User: What is the target, and where does the nanobody sit on it?

Target: MPAPVEIALYEPDIPQNTGAVMRTVACLDVALHIIEPCGFVLSDARMRRSGMDYLDHLVMTRHASWTGFRDSLGDRRLVLLTTAAETRLPAFRFRPGDMLLFGRESAGVPENVHAAADAQVRIPLAPGTRSLNLAASAAMVLATALGQLGAYPGEPDIP

Starting nanobody: QVQLVESGGGMVQPGGSLRLSCAASGFTFSEALMSWVRRAPGKGPEWVSTIGYRGTYKSYADSVKGRFTISRDNAKNTLYLQMNSLKPEDTALYYCATQVYDGGRYRPHWGQGTQVTVSS

Co-folded model of the target and the binder:
């Protein structure tokens, strides 16, 4: 069974962070969405030449635009991860079908993307700190969601 | 108590059609993401299709895309799978599946399945 949550990166602009997210979602059997344009060149051939075994397990969809991505959602809930959110990650209840959206490292998401989110969640951070690295944030949120949904690889007992 | 009951299976020749149904009770159907999963003889479970809460999101395994159509009727608490252009490799026990929130986490539920056999 595919995982009940998926990750979307809005116009990612740091290739090392995108690569780390790709490894995380591939290892956890979670689908990844890239909402273009990226701030770097993302090519299948270049990724394959990196020699990373996890890429054979990666399910990744590239969307040419925000509008194309939004149209593909259907009735799935869009959950925006943002430091501006009132709801804290430990208090947020994830649902099967959630699309977990992360903004650009440099600038988050524009207002129209923010307004389109059905829910917003933040990772509570120690006072005096600003933000986590994108890949660390994605991993923490995904771990929480998969835990709540009983959806780590191998967890669903299938008769 | 969650219950999922599949029906509509049977024997059919290649190229034929069947419509599976899954009657659901014991949970709020309209708030559940629903899936079809099949198990062929001697094989593990294979995901077939998933449908969103209102039916506007639909996803299919590559092996059935273009031949199978998932749908739901939330007023009747029923999930459907229309299977067209059936092939021998579609022979399997077909289950409907969901996750239901219970006791602080989502738990998977499956029906007993309905047998689909495609052979000459």
């Amino acid at each position: 069974m595919p995982a009940p949550v998926e990750i979307a990166l809005y116009e990612p602009d740091i290739p090392q962070n995108t690569g780390a997210v790709m490894r995380t979602v591939a290892c956890l059997d979670v689908a990844l969405h890239i909402i273009e344009p990226c701030g770097f060149v993302l090519s299948d051939a270049r990724m394959r030449r990196s020699g990373m075994d996890y890429l054979d397990h990666l399910v990744m969809t590239r969307h040419a635009s925000w509008t194309g991505f939004r149209d593909s959602l259907g009735d799935r809930r869009l959950v925006l991860l943002t430091t501006a959110a009132e709801t804290r990650l430990p208090a947020f209840r994830f649902r099967p079908g959630d699309m977990l959206l992360f903004g650009r490292e440099s600038a988050g998401v524009p207002e129209n993307v923010h307004a389109a989110a059905d829910a917003q969640v933040r990772i509570p951070l120690a006072p005096g700190t600003r933000s986590l690295n994108l890949a660390a944030s994605a991993a923490m949120v995904l771990a929480t969601a998969l835990g709540q949904l009983g959806a780590y690889p191998g967890e669903p007992d299938i008769p | 108590q969650v219950q999922l009951v599949e029906s509509g299976g049977g024997m059919v020749q290649p190229g034929g059609s069947l419509r599976l149904s899954c009657a659901a009770s014991g949970f709020t159907f309209s708030e559940a993401l629903m899936s079809w999963v099949r198990r062929a003889p001697g094989k593990g479970p294979e995901w077939v299709s998933t449908i969103g809460y209102r039916g506007t999101y639909k996803s299919y395994a590559d092996s059935v895309k273009g031949r199978f159509t998932i749908s739901r009727d939330n007023a009747k608490n029923t999930l459907y799978l229309q299977m067209n252009s059936l092939k021998p490799e579609d022979t399997a026990l077909y289950y409907c599946a969901t996750q239901v929130y219970d006791g602080g986490r989502y738990r998977p539920h499956w029906g007993q399945g309905t047998q689909v056999t495609v052979s000459s």

Model: The target is a tRNA (cytidine(34)-2'-O)-methyltransferase from Alphaproteobacteria. The site spans its N-terminus, the loops Gly74 to Arg76 and Arg93 to Gly97, a helix end around Gln148, and the C-terminal tail. All structures and binding outcomes here are computed, not measured. Numbering is sequential along each chain, not an antibody scheme.

User: The first step makes the nanobody changes G52K, Y57F and Y106A. In CDR2, Gly52 grazes the target's Asp75 and Tyr57 rests on its Arg76. In CDR3, Tyr106 contacts target Arg95, Pro96 and Leu149 and pairs backbones with Gln148. What happens?

Model: Predicted affinity falls sharply below that of the parent, the best design so far. No reliable pose emerges, though losing the Tyr106 ring plausibly leaves a gap.

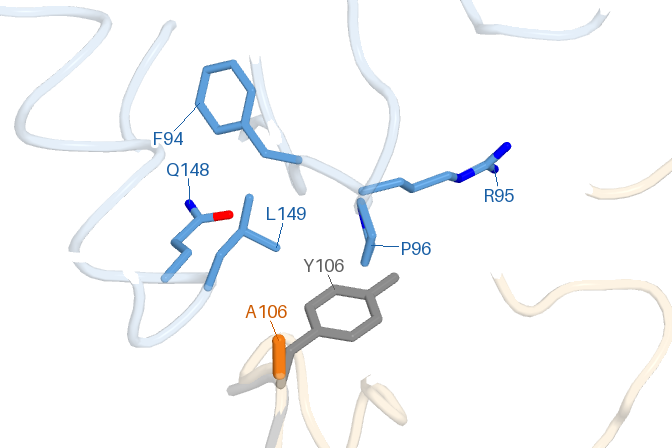
Y106A overlaid on the parent's pose, old side chain gray and new orange, with target residues including Pro96 and Leu149 blue. Throughout, dashed lines are the polar contacts of just the one model drawn; the description keeps to bonds found in a majority of the models.

User: What about G52Y, Y53F and T56S in CDR2? All three original residues meet target Asp75, and Tyr53 also hydrogen-bonds to the target's Pro96 backbone.

Model: Predicted affinity is much lower. Tyr52 gains packing, but Phe53 lacks the hydroxyl for the Pro96 bond and Ser56 bonds less to Asp75. Bulk at position 52 may displace the loop.

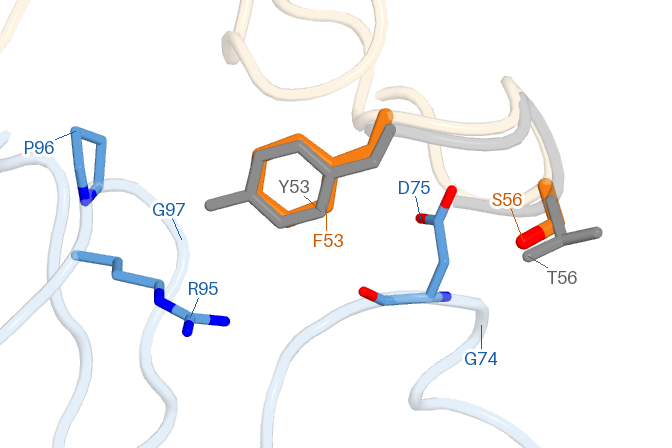
Y53F and T56S beside target Asp75 and Pro96.

User: And R54N with T56N? Both original residues hydrogen-bond to target Asp75.

Model: Predicted affinity decreases. Both asparagines keep their backbone bonds, but the threonine's other bonds to Asp75 disappear, which may explain the cost.

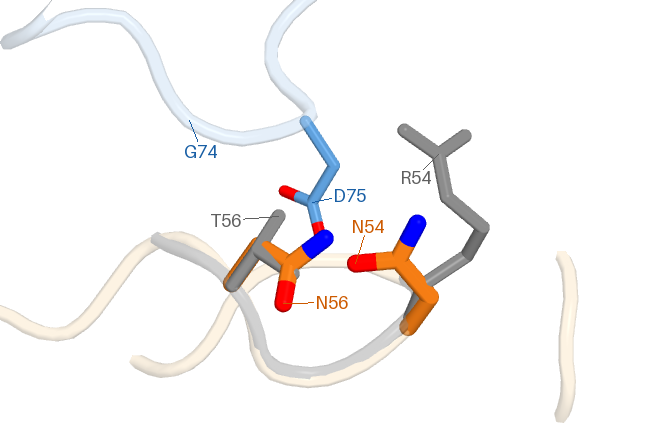
R54N and T56N with target Gly74 and Asp75.

User: R54Y and Y106M replace the arginine on target Asp75 and the tyrosine on target Pro96 and Leu149. How do they fare?

Model: This is expected to be a much weaker binder. It has no dependable pose, so contacts cannot show which change is responsible.

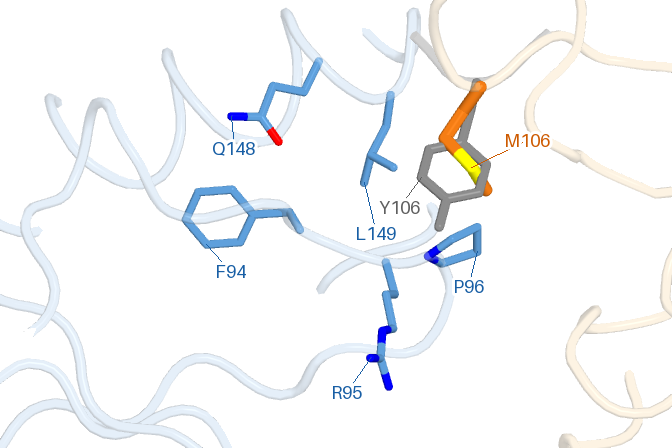
Y106M overlaid on the parent's pose, near target Pro96 and Leu149.

User: What of L33Y and R54K? Leu33, in CDR1, lies against target Pro96, and Arg54 against target Asp75.

Model: Predicted affinity is lower. Tyr33 also reaches target Gly97, and Lys54 keeps the arginine's contacts. Framework Val37 leaves target Met1, but the contacts offer no clear explanation.

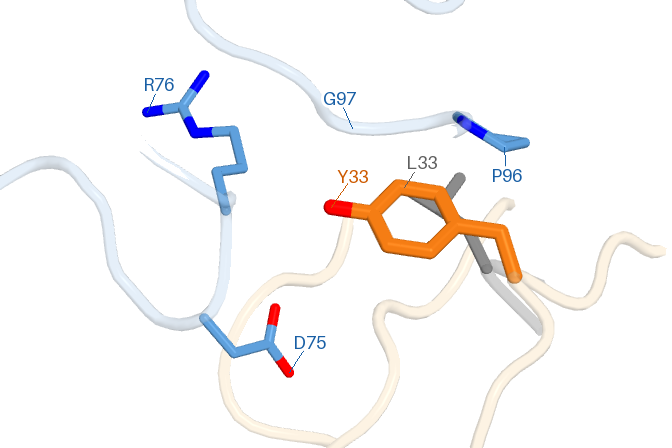
L33Y beside target Pro96 and Gly97.

User: And Y53F with G55R? Tyr53 bonds to target Pro96, and both backbones bond to target Asp75.

Model: The pair is predicted to be very harmful, and the placement becomes uncertain. The missing hydroxyl may matter, or the turn may need glycine's flexibility.

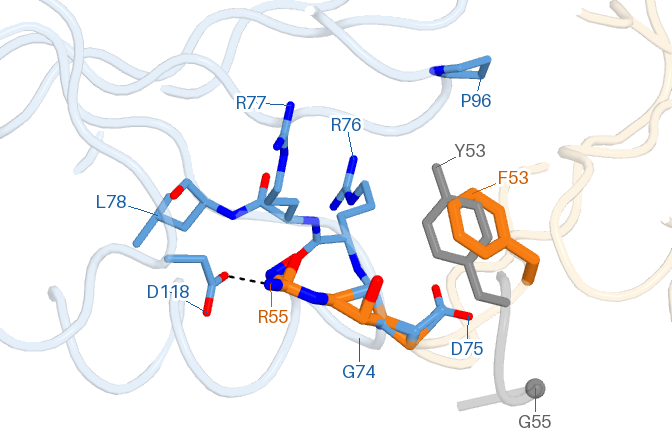
Y53F and G55R near target Asp75, Arg76 and Pro96.

User: Y53N and R105T alter that same tyrosine and a CDR3 arginine that brushes target Gln148, Gly150 and Glu155. What follows?

Model: Predicted affinity falls steeply, with no trustworthy pose. Asparagine may be too short to replace the tyrosine, but its effect is not isolated.

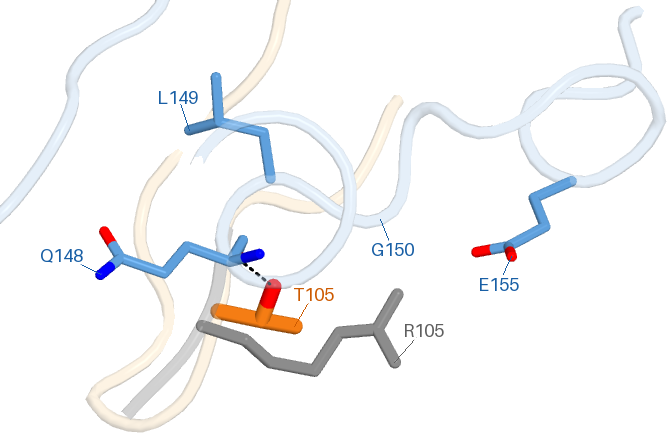
R105T near target Gln148 and Glu155.

User: How about S35T, G52R and G55F? Ser35 skims target Met1, and both glycines adjoin target Asp75.

Model: Predicted affinity is far lower, and no convincing complex forms. Large side chains replacing the glycines could crowd the loop around Asp75.

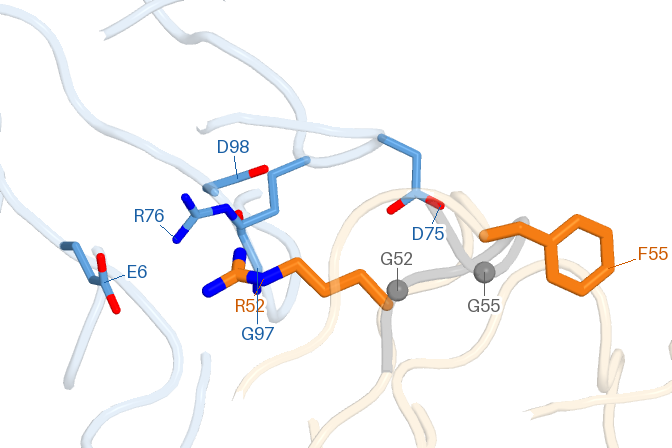
G52R and G55F overlaid on the parent's pose, near target Asp75 and Arg76.

User: What do L33W and Y53Q do? Both original residues contact target Pro96.

Model: Predicted affinity rises, and this becomes the parent. Trp33 spans target Arg76, Pro96 and Gly97, while Gln53 bonds to the Asp75 backbone. The nanobody's Arg54 gains a salt bridge to Asp75 and a bond to target Gly74. The broad indole probably bridges the two target loops while CDR2 settles closer, though the changes share the credit.

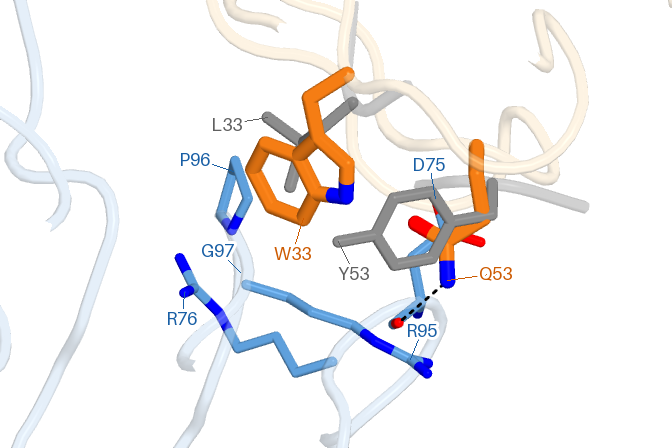
L33W and Y53Q with target Asp75, Arg76 and Pro96.

User: Next are W33M, T56S and G104T. Trp33 spans those loops, Thr56 bonds to target Asp75, and Gly104 in CDR3 grazes target Gln148. The result?

Model: Predicted affinity decreases greatly. Ser56 keeps the threonine's bonds, Thr104 finds no lasting contact, and Met33 misses target Arg76. Losing the indole is a plausible cause.

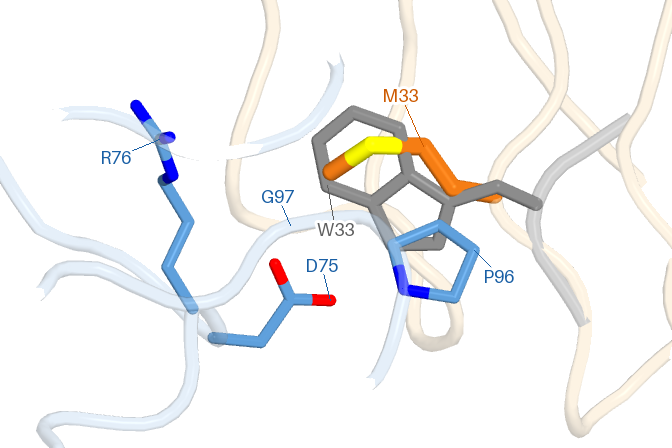
W33M beside target Arg76, Pro96 and Gly97.

User: Suppose T56S and G104T come with Q99R instead? Gln99, in CDR3, bonds to the target's Leu149 backbone.

Model: This is expected to be a stronger binder, and all three changes carry forward. Arg99 keeps that bond, Ser56 still holds Asp75, and nanobody Thr50 meets target Pro2. Arginine may suit the exposed carbonyls at the helix end, though the contacts change little.

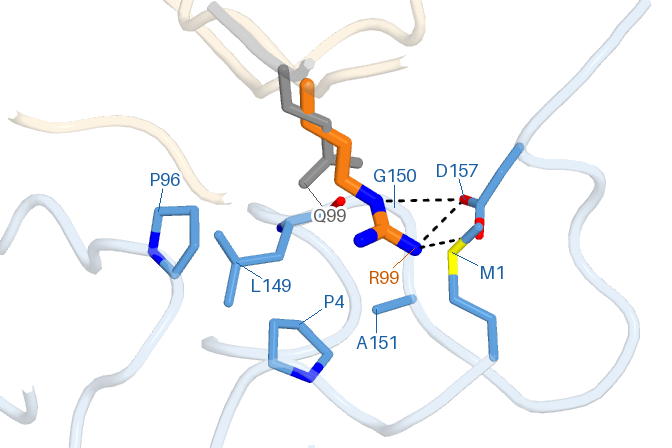
Q99R near target Pro4, Leu149 and Asp157.

User: What about G55D, R105K and P108E? Gly55 bonds to target Asp75, while CDR3's Arg105 and Pro108 touch target Gln148 and, lightly, Pro156.

Model: Predicted affinity falls a long way. The pose shifts: Glu108 engages the target's tail, but Asp55 loses contact and Trp33 leaves both loops. An acid beside Asp75 is probably repelled.

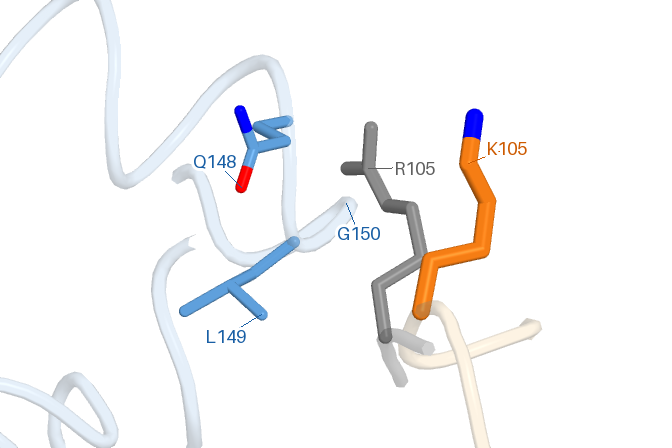
R105K near target Gln148 and Leu149, with the parent overlaid on the new pose.

User: And Q53Y, R99Q and Y101E? In this parent, Gln53 and Arg99 bond to target Pro96 and Leu149, and CDR3's Tyr101 leans on target Arg93.

Model: Together they are predicted to be very harmful. The restored residues keep those bonds, but Glu101 scarcely reaches Arg93. Ring packing may serve better there than opposite charge, although the reversions could also contribute.

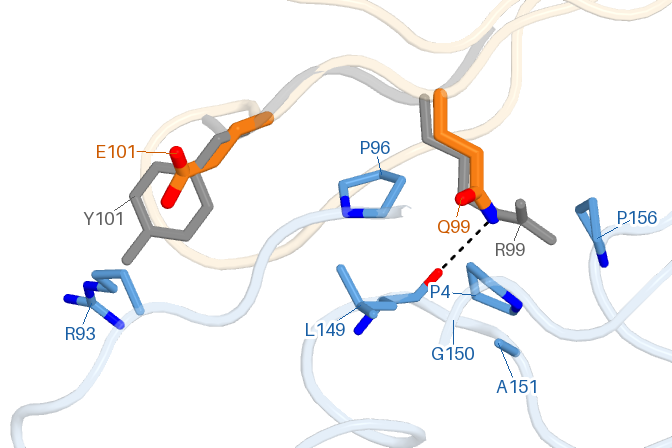
R99Q and Y101E with target Arg93 and Leu149.

User: How do D102E and P108T fare? Asp102, in CDR3, has no stable target contact, and Pro108 just reaches target Pro156.

Model: Predicted affinity increases, giving a new parent. Thr108 sits against Pro156, and nanobody Trp33 and Tyr57 add packing on target Asp75. Glu102 still has no steady partner. Replacing proline may let CDR3 settle, but neither change is tested alone.

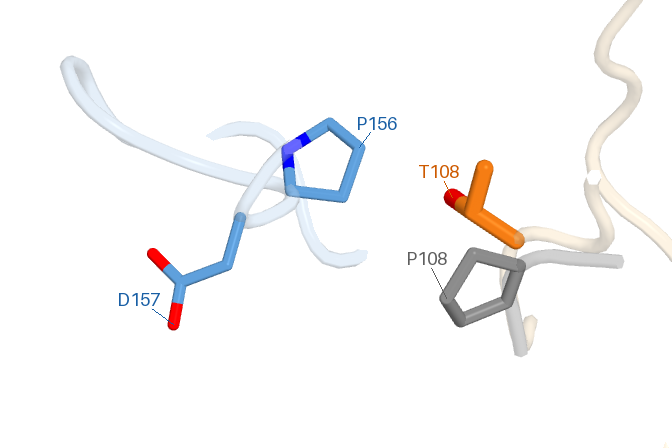
P108T beside target Pro156 and Asp157.

User: What of R54H, G55K and Y57D? All three original residues bond to target Asp75, and Tyr57 also lies against target Arg76.

Model: Predicted affinity is much lower. Asp57 forms a salt bridge with Arg76, but His54 lacks the one to Asp75 and Lys55 loses contact. The new charge pair apparently cannot offset a looser hold on Asp75.

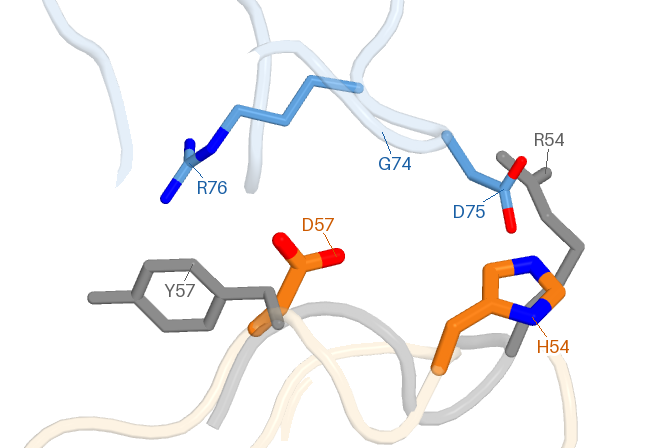
R54H and Y57D with target Gly74, Asp75 and Arg76.

User: And S35I with S56F? Ser35, in CDR1, brushes target Met1, and Ser56 hydrogen-bonds to target Asp75.

Model: Predicted affinity is about unchanged, so the parent stays. Ile35 presses on Met1, and Phe56 covers target Gly74 and Asp75 while keeping its backbone bond. Added packing may balance the lost hydroxyl bonds.

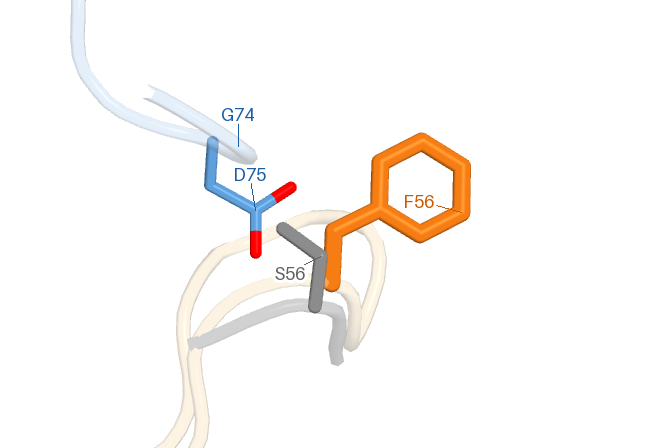
S56F beside target Gly74 and Asp75.

User: What happens with R54D, S56R and Y106Q? Arg54 and Ser56 hold target Asp75, while Tyr106 nestles among target Phe94, Pro96, Gln148 and Leu149.

Model: A far weaker binder is expected. Arg56 takes over the salt bridge, but Asp54 puts a like charge beside Asp75, and Gln106 loses Phe94. Repulsion and reduced packing probably both contribute.

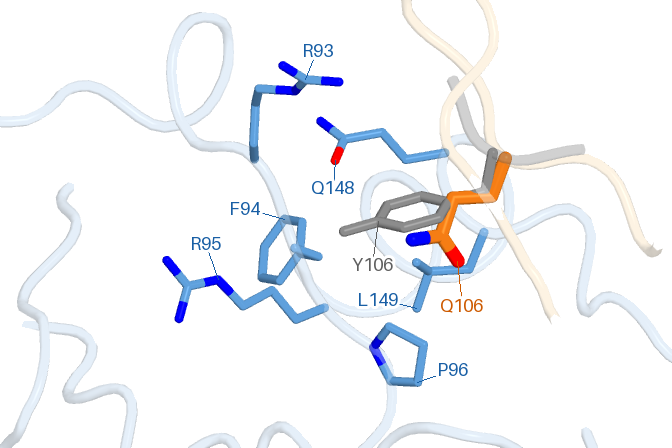
Y106Q among target Phe94, Pro96, Gln148 and Leu149.

User: And R99D, Y101Q and Y106A? Arg99 contacts target Pro4 and Leu149, Tyr101 target Arg93 and Gln148, and Tyr106 that same niche.

Model: Predicted affinity decreases sharply, leaving no reliable pose. Removing both rings and reversing a charge likely strips CDR3 of much of its hold.

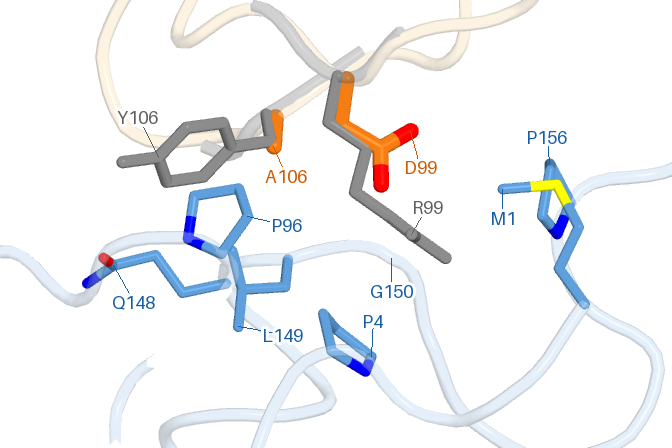
R99D and Y106A overlaid on the parent's pose, near target Pro4, Pro96 and Leu149.

User: Which design is best overall?

Model: The one carrying L33W, Y53Q, T56S, Q99R, D102E, G104T and P108T. Its predicted affinity is much higher than the starting design's, and its interface is modelled with confidence.

Its sequence: QVQLVESGGGMVQPGGSLRLSCAASGFTFSEAWMSWVRRAPGKGPEWVSTIGQRGSYKSYADSVKGRFTISRDNAKNTLYLQMNSLKPEDTALYYCATRVYEGTRYRTHWGQGTQVTVSS

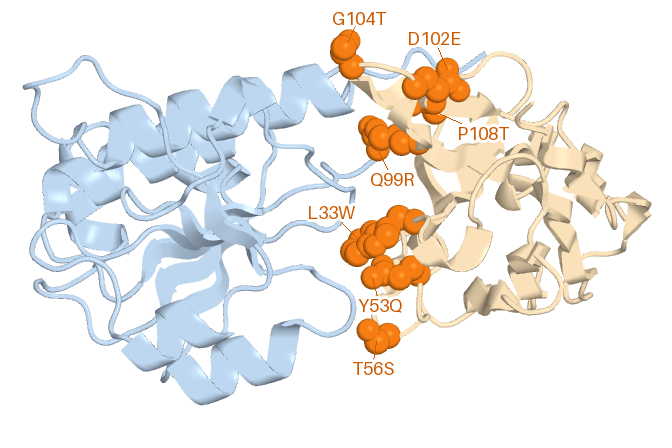
The final complex, target pale blue and nanobody pale orange, with side chains that differ from the start as orange spheres.

User: What does this target want from a binder?

Model: The predictions favor a CDR2 that wraps target Asp75 in hydrogen bonds, with glycines at 52 and 55, Gln53, a salt-bridging Arg54 and Tyr57. Position 56 appears more tolerant, accepting a small hydroxyl or, alongside Ile35, phenylalanine.

They also favor tryptophan at 33 across target Arg76 and Pro96, arginine at 99 by target Leu149, and tyrosines at 101 and 106 against the target's Arg93 loop and helix end. The nanobody's Thr108 and framework Val37, Arg39, Pro45, Trp47 and Trp110 hold the target's two termini, mostly through nonpolar packing.

They disfavor bulk at 52 or 55, acids near target Asp75, and loss of the CDR3 rings. Since every step combines changes, these single-position preferences remain inferences.